A binder at this site faced a surface of mixed chemistry, with acidic and basic side chains lying close to aromatic rings and small hydrophobic patches. The target was the bifunctional (p)ppGpp synthetase/guanosine-3',5'-bis(diphosphate) 3'-pyrophosphohydrolase from Actinomycetes, and the binder was a 93-residue miniprotein. All structures and binding outcomes described here were computed, not measured.

Target sequence: MISLAKRAEALARSAHADQVDKAGLPYVDHPARVAARVRISLPGDGPAEAVAWLHDVVEDTSVTLDDLADEFGSLVAAGVEAITRRPGEDQDRYYRRVTANRLASVVKAADLEDNTDPARLAKLDPSVRARLEAKYAHARNVLAGMAE

Starting binder sequence: SEELQKYLEQIFDITNYFEFDMGYNVGDDFDKKLEHGNVDLDDILEHLEKLKDAITKVAAENPEDKELNEKAEKAKELYKEFKKYVAEEKAAQ

Predicted structure:
Amino acid sequence: MISLAKRAEALARSAHADQVDKAGLPYVDHPARVAARVRISLPGDGPAEAVAWLHDVVEDTSVTLDDLADEFGSLVAAGVEAITRRPGEDQDRYYRRVTANRLASVVKAADLEDNTDPARLAKLDPSVRARLEAKYAHARNVLAGMAE
Amino acid sequence: SEELQKYLEQIFDITNYFEFDMGYNVGDDFDKKLEHGNVDLDDILEHLEKLKDAITKVAAENPEDKELNEKAEKAKELYKEFKKYVAEEKAAQ
Repeated sequence: MISLAKRAEALARSAHADQVDKAGLPYVDHPARVAARVRISLPGDGPAEAVAWLHDVVEDTSVTLDDLADEFGSLVAAGVEAITRRPGEDQDRYYRRVTANRLASVVKAADLEDNTDPARLAKLDPSVRARLEAKYAHARNVLAGMAE
Repeated sequence: SEELQKYLEQIFDITNYFEFDMGYNVGDDFDKKLEHGNVDLDDILEHLEKLKDAITKVAAENPEDKELNEKAEKAKELYKEFKKYVAEEKAAQ
């Protein structure tokens, strides 16, 4: 029996296979790090780890939410849907959707931790770094306000 | 380059205003491309076009908001200038 998380890893690696960053490193390293953070914070939570692996596949690849529901079931698909941004969506509405879904909430927190890693941010062009730092600080403030 | 840096600063100033001060979302994948270092001039131009269109629509709905309309006008001017910049950079390659 292949675990839910291992099946999610396999799909993420296949779907992101041709994607690299400017340094030539595999794009799939990002969802791998996010999944590792979720595995540490919620050991044994297969659905949460699966959503972490899959959280960018709908946004960044040809994989659809229907594909995810067929392979992983409605719980995982709903988590990925909740964390996936919609065009023109109000930020408040986006973050309300994320916080209303347990899996999306856990994965979003891990995603923000990975995105704010100082070692990774130090490699960016100063303007790019400043934009992303402002975005992540804003996201944390909004999420903290909603948890109150 | 220094010229590209100046364009990016202006583009991000308007993006930050639209998203953080006004609470909207441009609704593109640009920040994700920035995060992964997978951004070229066409990606930046596409983001600026979407930003320009979105902020112009909101500004038209709020003609009394002076700062919003100034940002929308700046976005339109910046798009025209940056589109020319991108075309010139591609011709030089």

Each design was made from the running best, initially the starting binder, and compared with it.

Design 1 carried D31Y in the binder's second helix, where Asp31 had formed salt bridges with target Arg131 and Lys135. Modelling placed it far below the running best. No reliable pose emerged. Tyrosine probably failed to replace a compact carboxylate that compensated two positive charges at once.

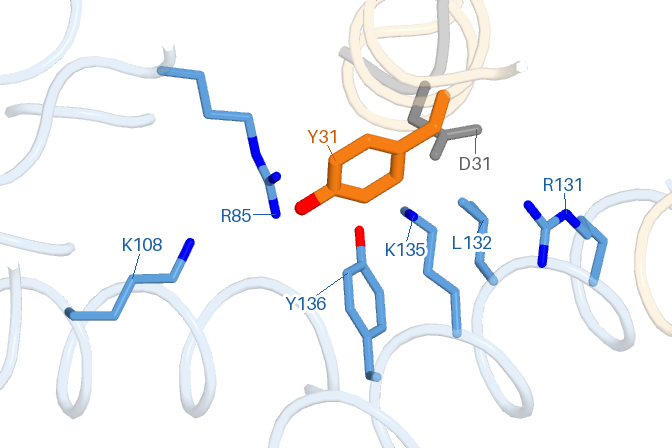
D31Y near target Arg131 and Lys135, with the old side chain gray, the new one orange and target residues blue. Throughout, dashed lines are the polar contacts of just the one model drawn; the discussion ignores those that don't recur across predictions.

Design 2 combined E9D, E19W and H36L. In the first helix, Glu9 had grazed target Ser127, while Glu19 had paired with Arg131 and made a backbone hydrogen bond to Gln91. In the second, His36 had rested on target Tyr27 and His30. Swapped into the running best, the changes impaired predicted binding. Asp9 hydrogen-bonded to Ser127, Trp19 lay against Gln91, and Leu36 met Asp21, Tyr27 and the Lys22 backbone. Losing the Arg131 salt bridge or the His30 contact may have mattered, but the effects were not separable.

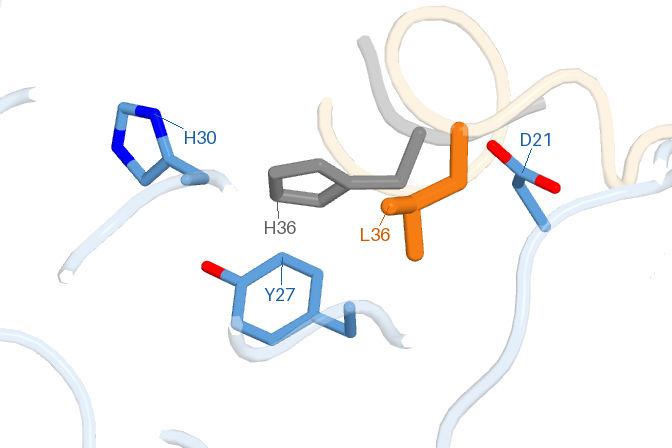
H36L beside target Asp21, Tyr27 and His30.

Design 3 introduced Q5Y, N25K and H36A. Gln5, in the first helix, had hydrogen-bonded to target Ser127, loop residue Asn25 had skirted Arg85, Glu89 and Gln91, and His36 had contacted Tyr27 and His30. Computed binding was greatly diminished, and the binder could not be placed with confidence. Removing the ring at 36, adding bulk at 5 or bringing lysine near Arg85 could each have contributed.

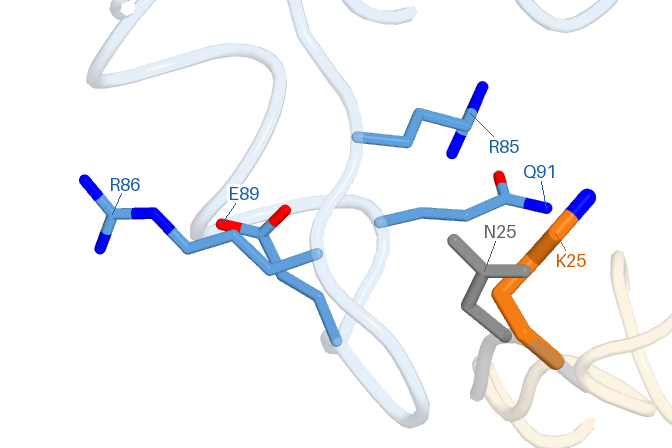
N25K near target Arg85, Glu89 and Gln91.

Design 4 made N38T in the loop after the second helix, where Asn38 had lightly touched target Val20 and Lys22. Its predicted binding was on par with that of the running best. Thr38 settled against target Asp21, apparently trading one minor contact for another. None of the changes so far was kept.

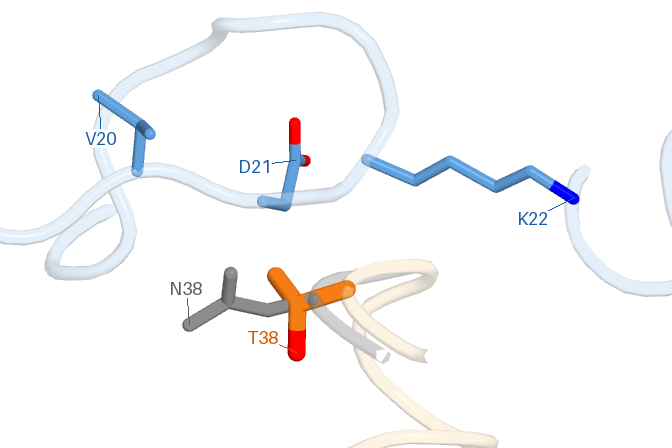
N38T beside target Val20, Asp21 and Lys22.

Design 5 carried E35Q in the second helix. Glu35 had lain against target Leu132 and Tyr136 and hydrogen-bonded to the latter. With E35Q, the binder was predicted to rank above the running best, and the change was carried forward. Gln35 kept those contacts and also reached target Asn115, hydrogen-bonding to its backbone, although binder His36 slipped off His30. An amide can donate a hydrogen bond where a carboxylate cannot, and it probably cost less to bury beside leucine.

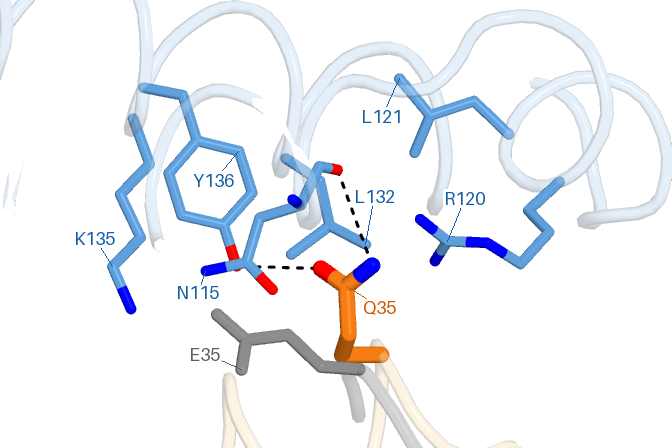
E35Q among target Asn115, Leu132 and Tyr136.

Design 6 combined E9N, E19R and L34A. Glu9 had been marginal to target Ser127, Glu19 had engaged Gln91 and Arg131, and Leu34, in the second helix, had covered Val128 and Leu132. The computed effect on binding was strongly unfavorable, leaving no dependable pose. Charge reversal beside Arg131 and loss of hydrophobic surface at 34 were both plausible causes.

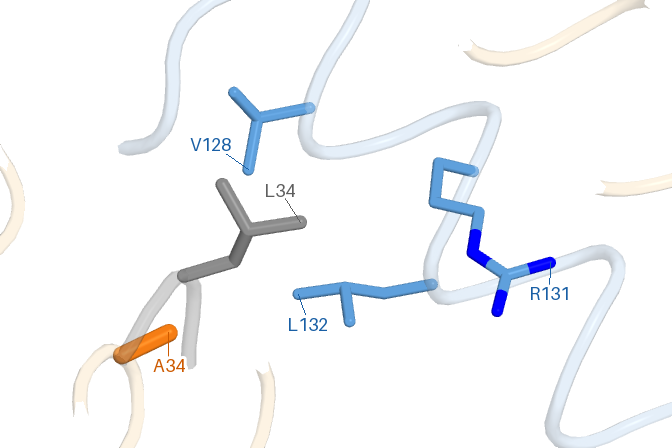
L34A laid onto the earlier design's pose, near target Val128, Arg131 and Leu132.

Design 7 made D40Q at a loop position with no persistent target contact. Modelling placed it level with the running best, and it was not kept. Gln40 likewise stayed clear of the target. Elsewhere, binder Asn25 and Asp28 gained contacts with Arg85, while Lys32 and Gln35 lost some packing on Asp60 and Tyr136, respectively, with no evident net effect.

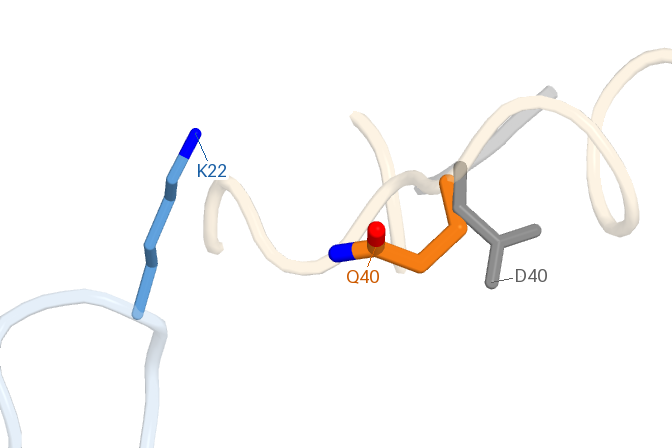
D40Q shown with target Lys22.

Design 8 introduced F12A, N16R and E19R along the first helix. All three original residues had met target Arg131: Phe12 by packing, Asn16 by a hydrogen bond and Glu19 by a salt bridge. Phe12 had also touched Ser127, and Glu19 Gln91. Together the changes severely impaired predicted binding, and no credible pose was found. Removing an aromatic contact while setting two positive charges beside Arg131 probably left that residue without suitable partners.

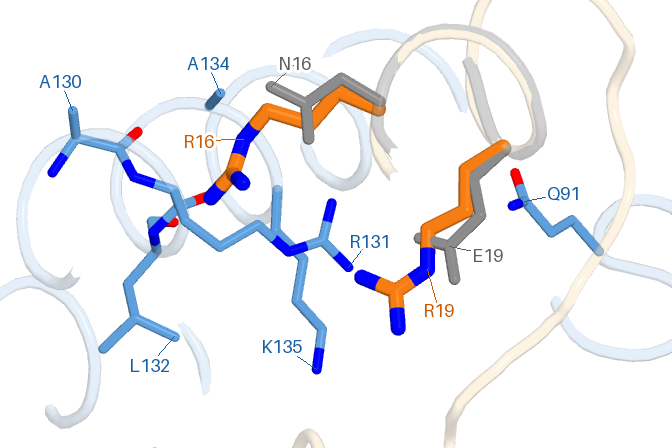
E19R and N16R laid onto the earlier design's pose, near target Gln91, Arg131 and Lys135.

Design 9 combined F12W, G23L and K32R. Phe12 had rested on target Ser127 and Arg131, loop residue Gly23 had brushed Asp90 and Gln91, and Lys32, in the second helix, had formed salt bridges with Asp56, Glu59 and Asp60. Computed binding was sharply diminished, with the binder's placement uncertain. All three replacements were larger, so crowding was possible, as was strain from replacing a loop glycine. No single change could be blamed.

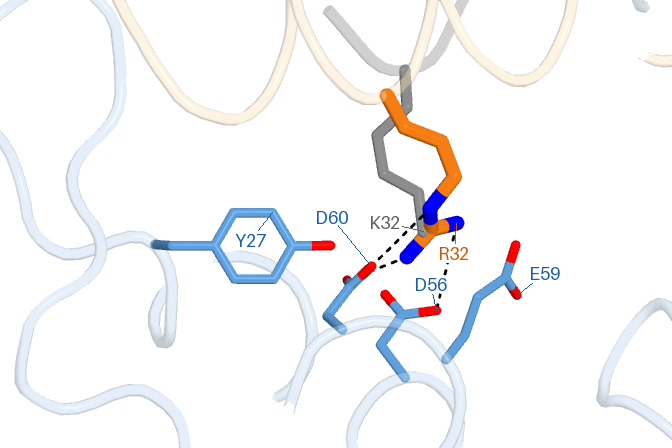
K32R near target Asp56, Glu59 and Asp60.

Design 10 carried Q5E, H36F and N69Q. Gln5 had hydrogen-bonded to target Ser127, His36 now touched only Tyr27, and Asn69, in the fourth helix, had made no lasting contact. Predicted binding was stronger than that of the running best, and all three changes were carried forward. Glu5 bonded to both Ser127 and its backbone, despite lying near the negatively charged Asp125. Phe36 spanned Tyr27 and His30, while Gln69 remained off the interface. Binder Asp28 gained salt bridges to Arg85 and Lys135, although Leu34 lost Leu132 and Lys32 and Asn38 each shed a contact. This design alone could not apportion the credit.

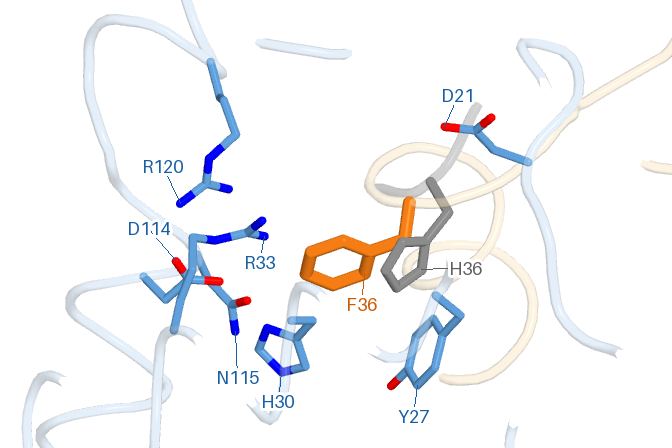
H36F beside target Tyr27 and His30.

Design 11 made the reversion Q35E. Gln35 had contacted target Asn115, Leu132 and Tyr136. With Q35E, the binder was expected to rank below the running best. Glu35 still touched Leu132 and hydrogen-bonded to Tyr136 but lost Asn115, supporting the inference that this position benefited from a neutral hydrogen-bond donor.

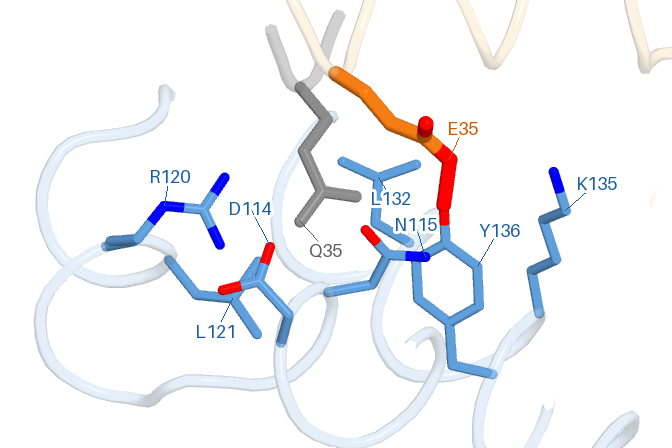
Q35E among target Asn115, Leu132 and Tyr136.

Design 12 carried L34D, replacing the leucine that lay against target Val128. The computed effect on binding was highly unfavorable. Asp34 only grazed Val128 and Lys22, and the binder shifted, losing the bonds from Glu5 to Ser127 while picking up contacts at target Gly88 and Asp90. A short, charged side chain was probably a poor partner for this hydrophobic patch.

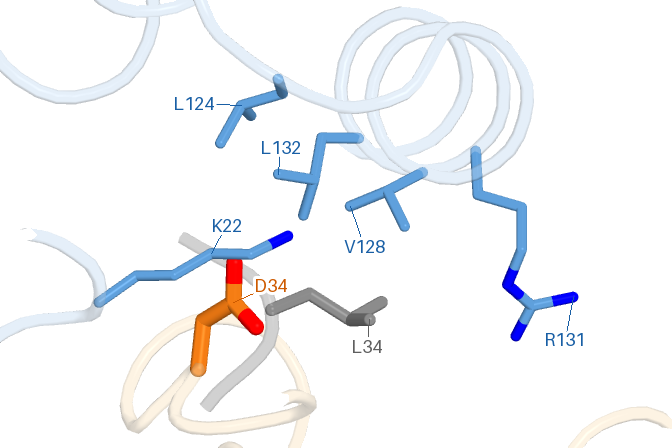
L34D near target Lys22, Val128 and Leu132.

Design 13 combined L8Y, F20L and K32E. In the first helix, Leu8 had scarcely reached target Ser127, and Phe20 had covered Ala134, Lys135 and His138. Lys32 had paired with Asp56, Glu59 and Asp60. Modelling placed the design far below the running best. Tyr8 met Val128, Leu20 lost Lys135, and Glu32 hydrogen-bonded to Tyr27 but faced three carboxylates. Binder Glu5 also lost its bond to the Ser127 backbone. Repulsion at 32 was the likeliest cause, although that change was not tested alone.

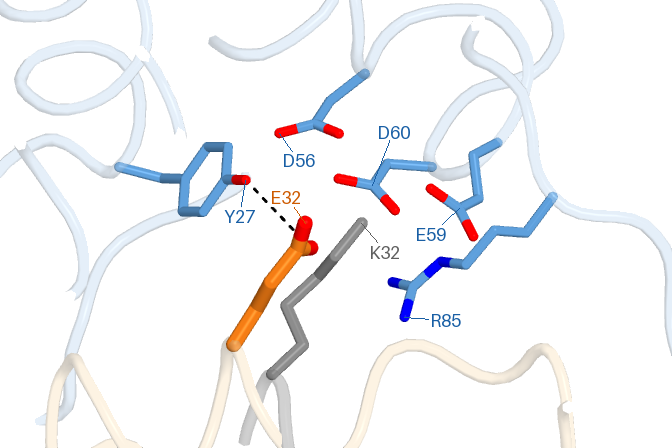
K32E near target Tyr27, Asp56, Glu59 and Asp60.

Design 14 made the reversion E5Q. Glu5 had hydrogen-bonded to target Ser127 and its backbone, close to Asp125. Swapped into the running best, the change weakened predicted binding. Gln5 kept one bond to Ser127 but not the backbone bond, and binder Asp28 lost its salt bridges. Glutamate therefore contributed in its own right, perhaps because a carboxylate suited the exposed backbone NH at the start of a target helix well enough to offset Asp125.

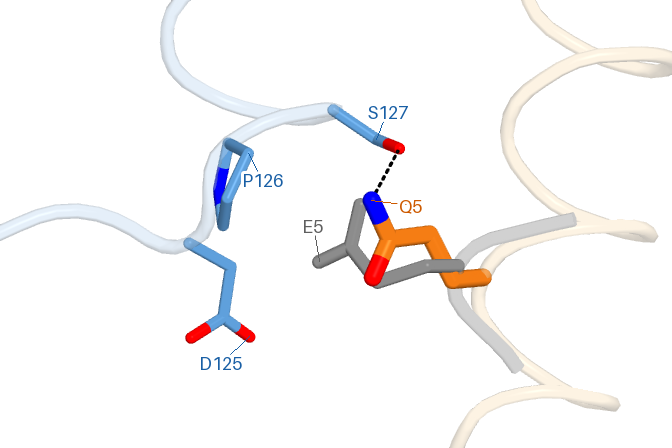
E5Q beside target Asp125, Pro126 and Ser127.

Design 15 carried F36R, replacing the ring that spanned target Tyr27 and His30. Computed binding was diminished. Arg36 kept Tyr27, met Asp21 and the Lys22 backbone, and formed a salt bridge with Asp60, but it left His30. Binder Asp28 again lost its salt bridges. The new charge pair apparently did not compensate for the aromatic packing.

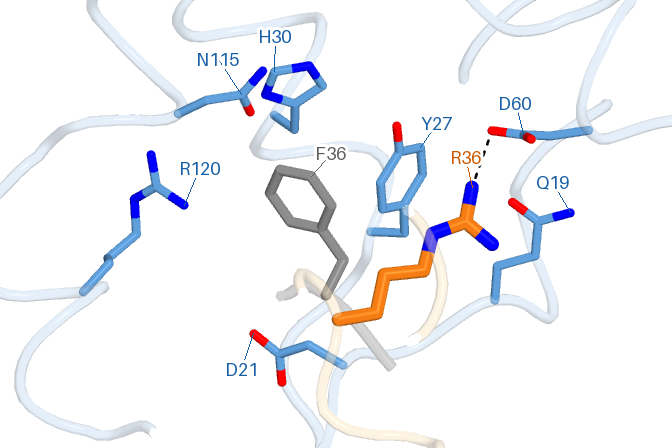
F36R among target Asp21, Tyr27, His30 and Asp60.

The best design overall was design 10, which differed from the start by Q5E, E35Q, H36F and N69Q. It had a confidently modelled interface and was predicted to bind far better than the starting binder.

Best binder sequence: SEELEKYLEQIFDITNYFEFDMGYNVGDDFDKKLQFGNVDLDDILEHLEKLKDAITKVAAENPEDKELQEKAEKAKELYKEFKKYVAEEKAAQ

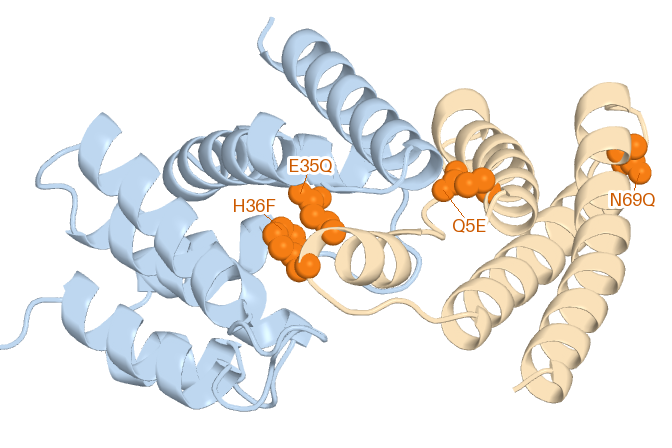
The final complex, with the target pale blue, the binder pale orange and side chains differing from the start shown as orange spheres.

The predictions favored a binder whose second helix matched the target's chemistry point by point. Single changes supported aspartate at 31 for target Arg131 and Lys135, hydrophobic leucine at 34 for Val128, and neutral glutamine at 35 for Asn115, Leu132 and Tyr136. They also favored phenylalanine over arginine at 36, against Tyr27 and His30, and glutamate over glutamine at 5, against Ser127.

Evidence from combined changes was less direct, but was consistent with keeping binder Lys32 at the target's acidic cluster, Phe12, Asn16 and Glu19 around Arg131, and Phe20 over Ala134, Lys135 and His138. The substitutions tried at 38 and 40 made little predicted difference. The models argued against tyrosine at 31 and negative charge at 34 or 35 and, more tentatively, against positive charge facing Arg131 or an acid facing Asp56, Glu59 and Asp60.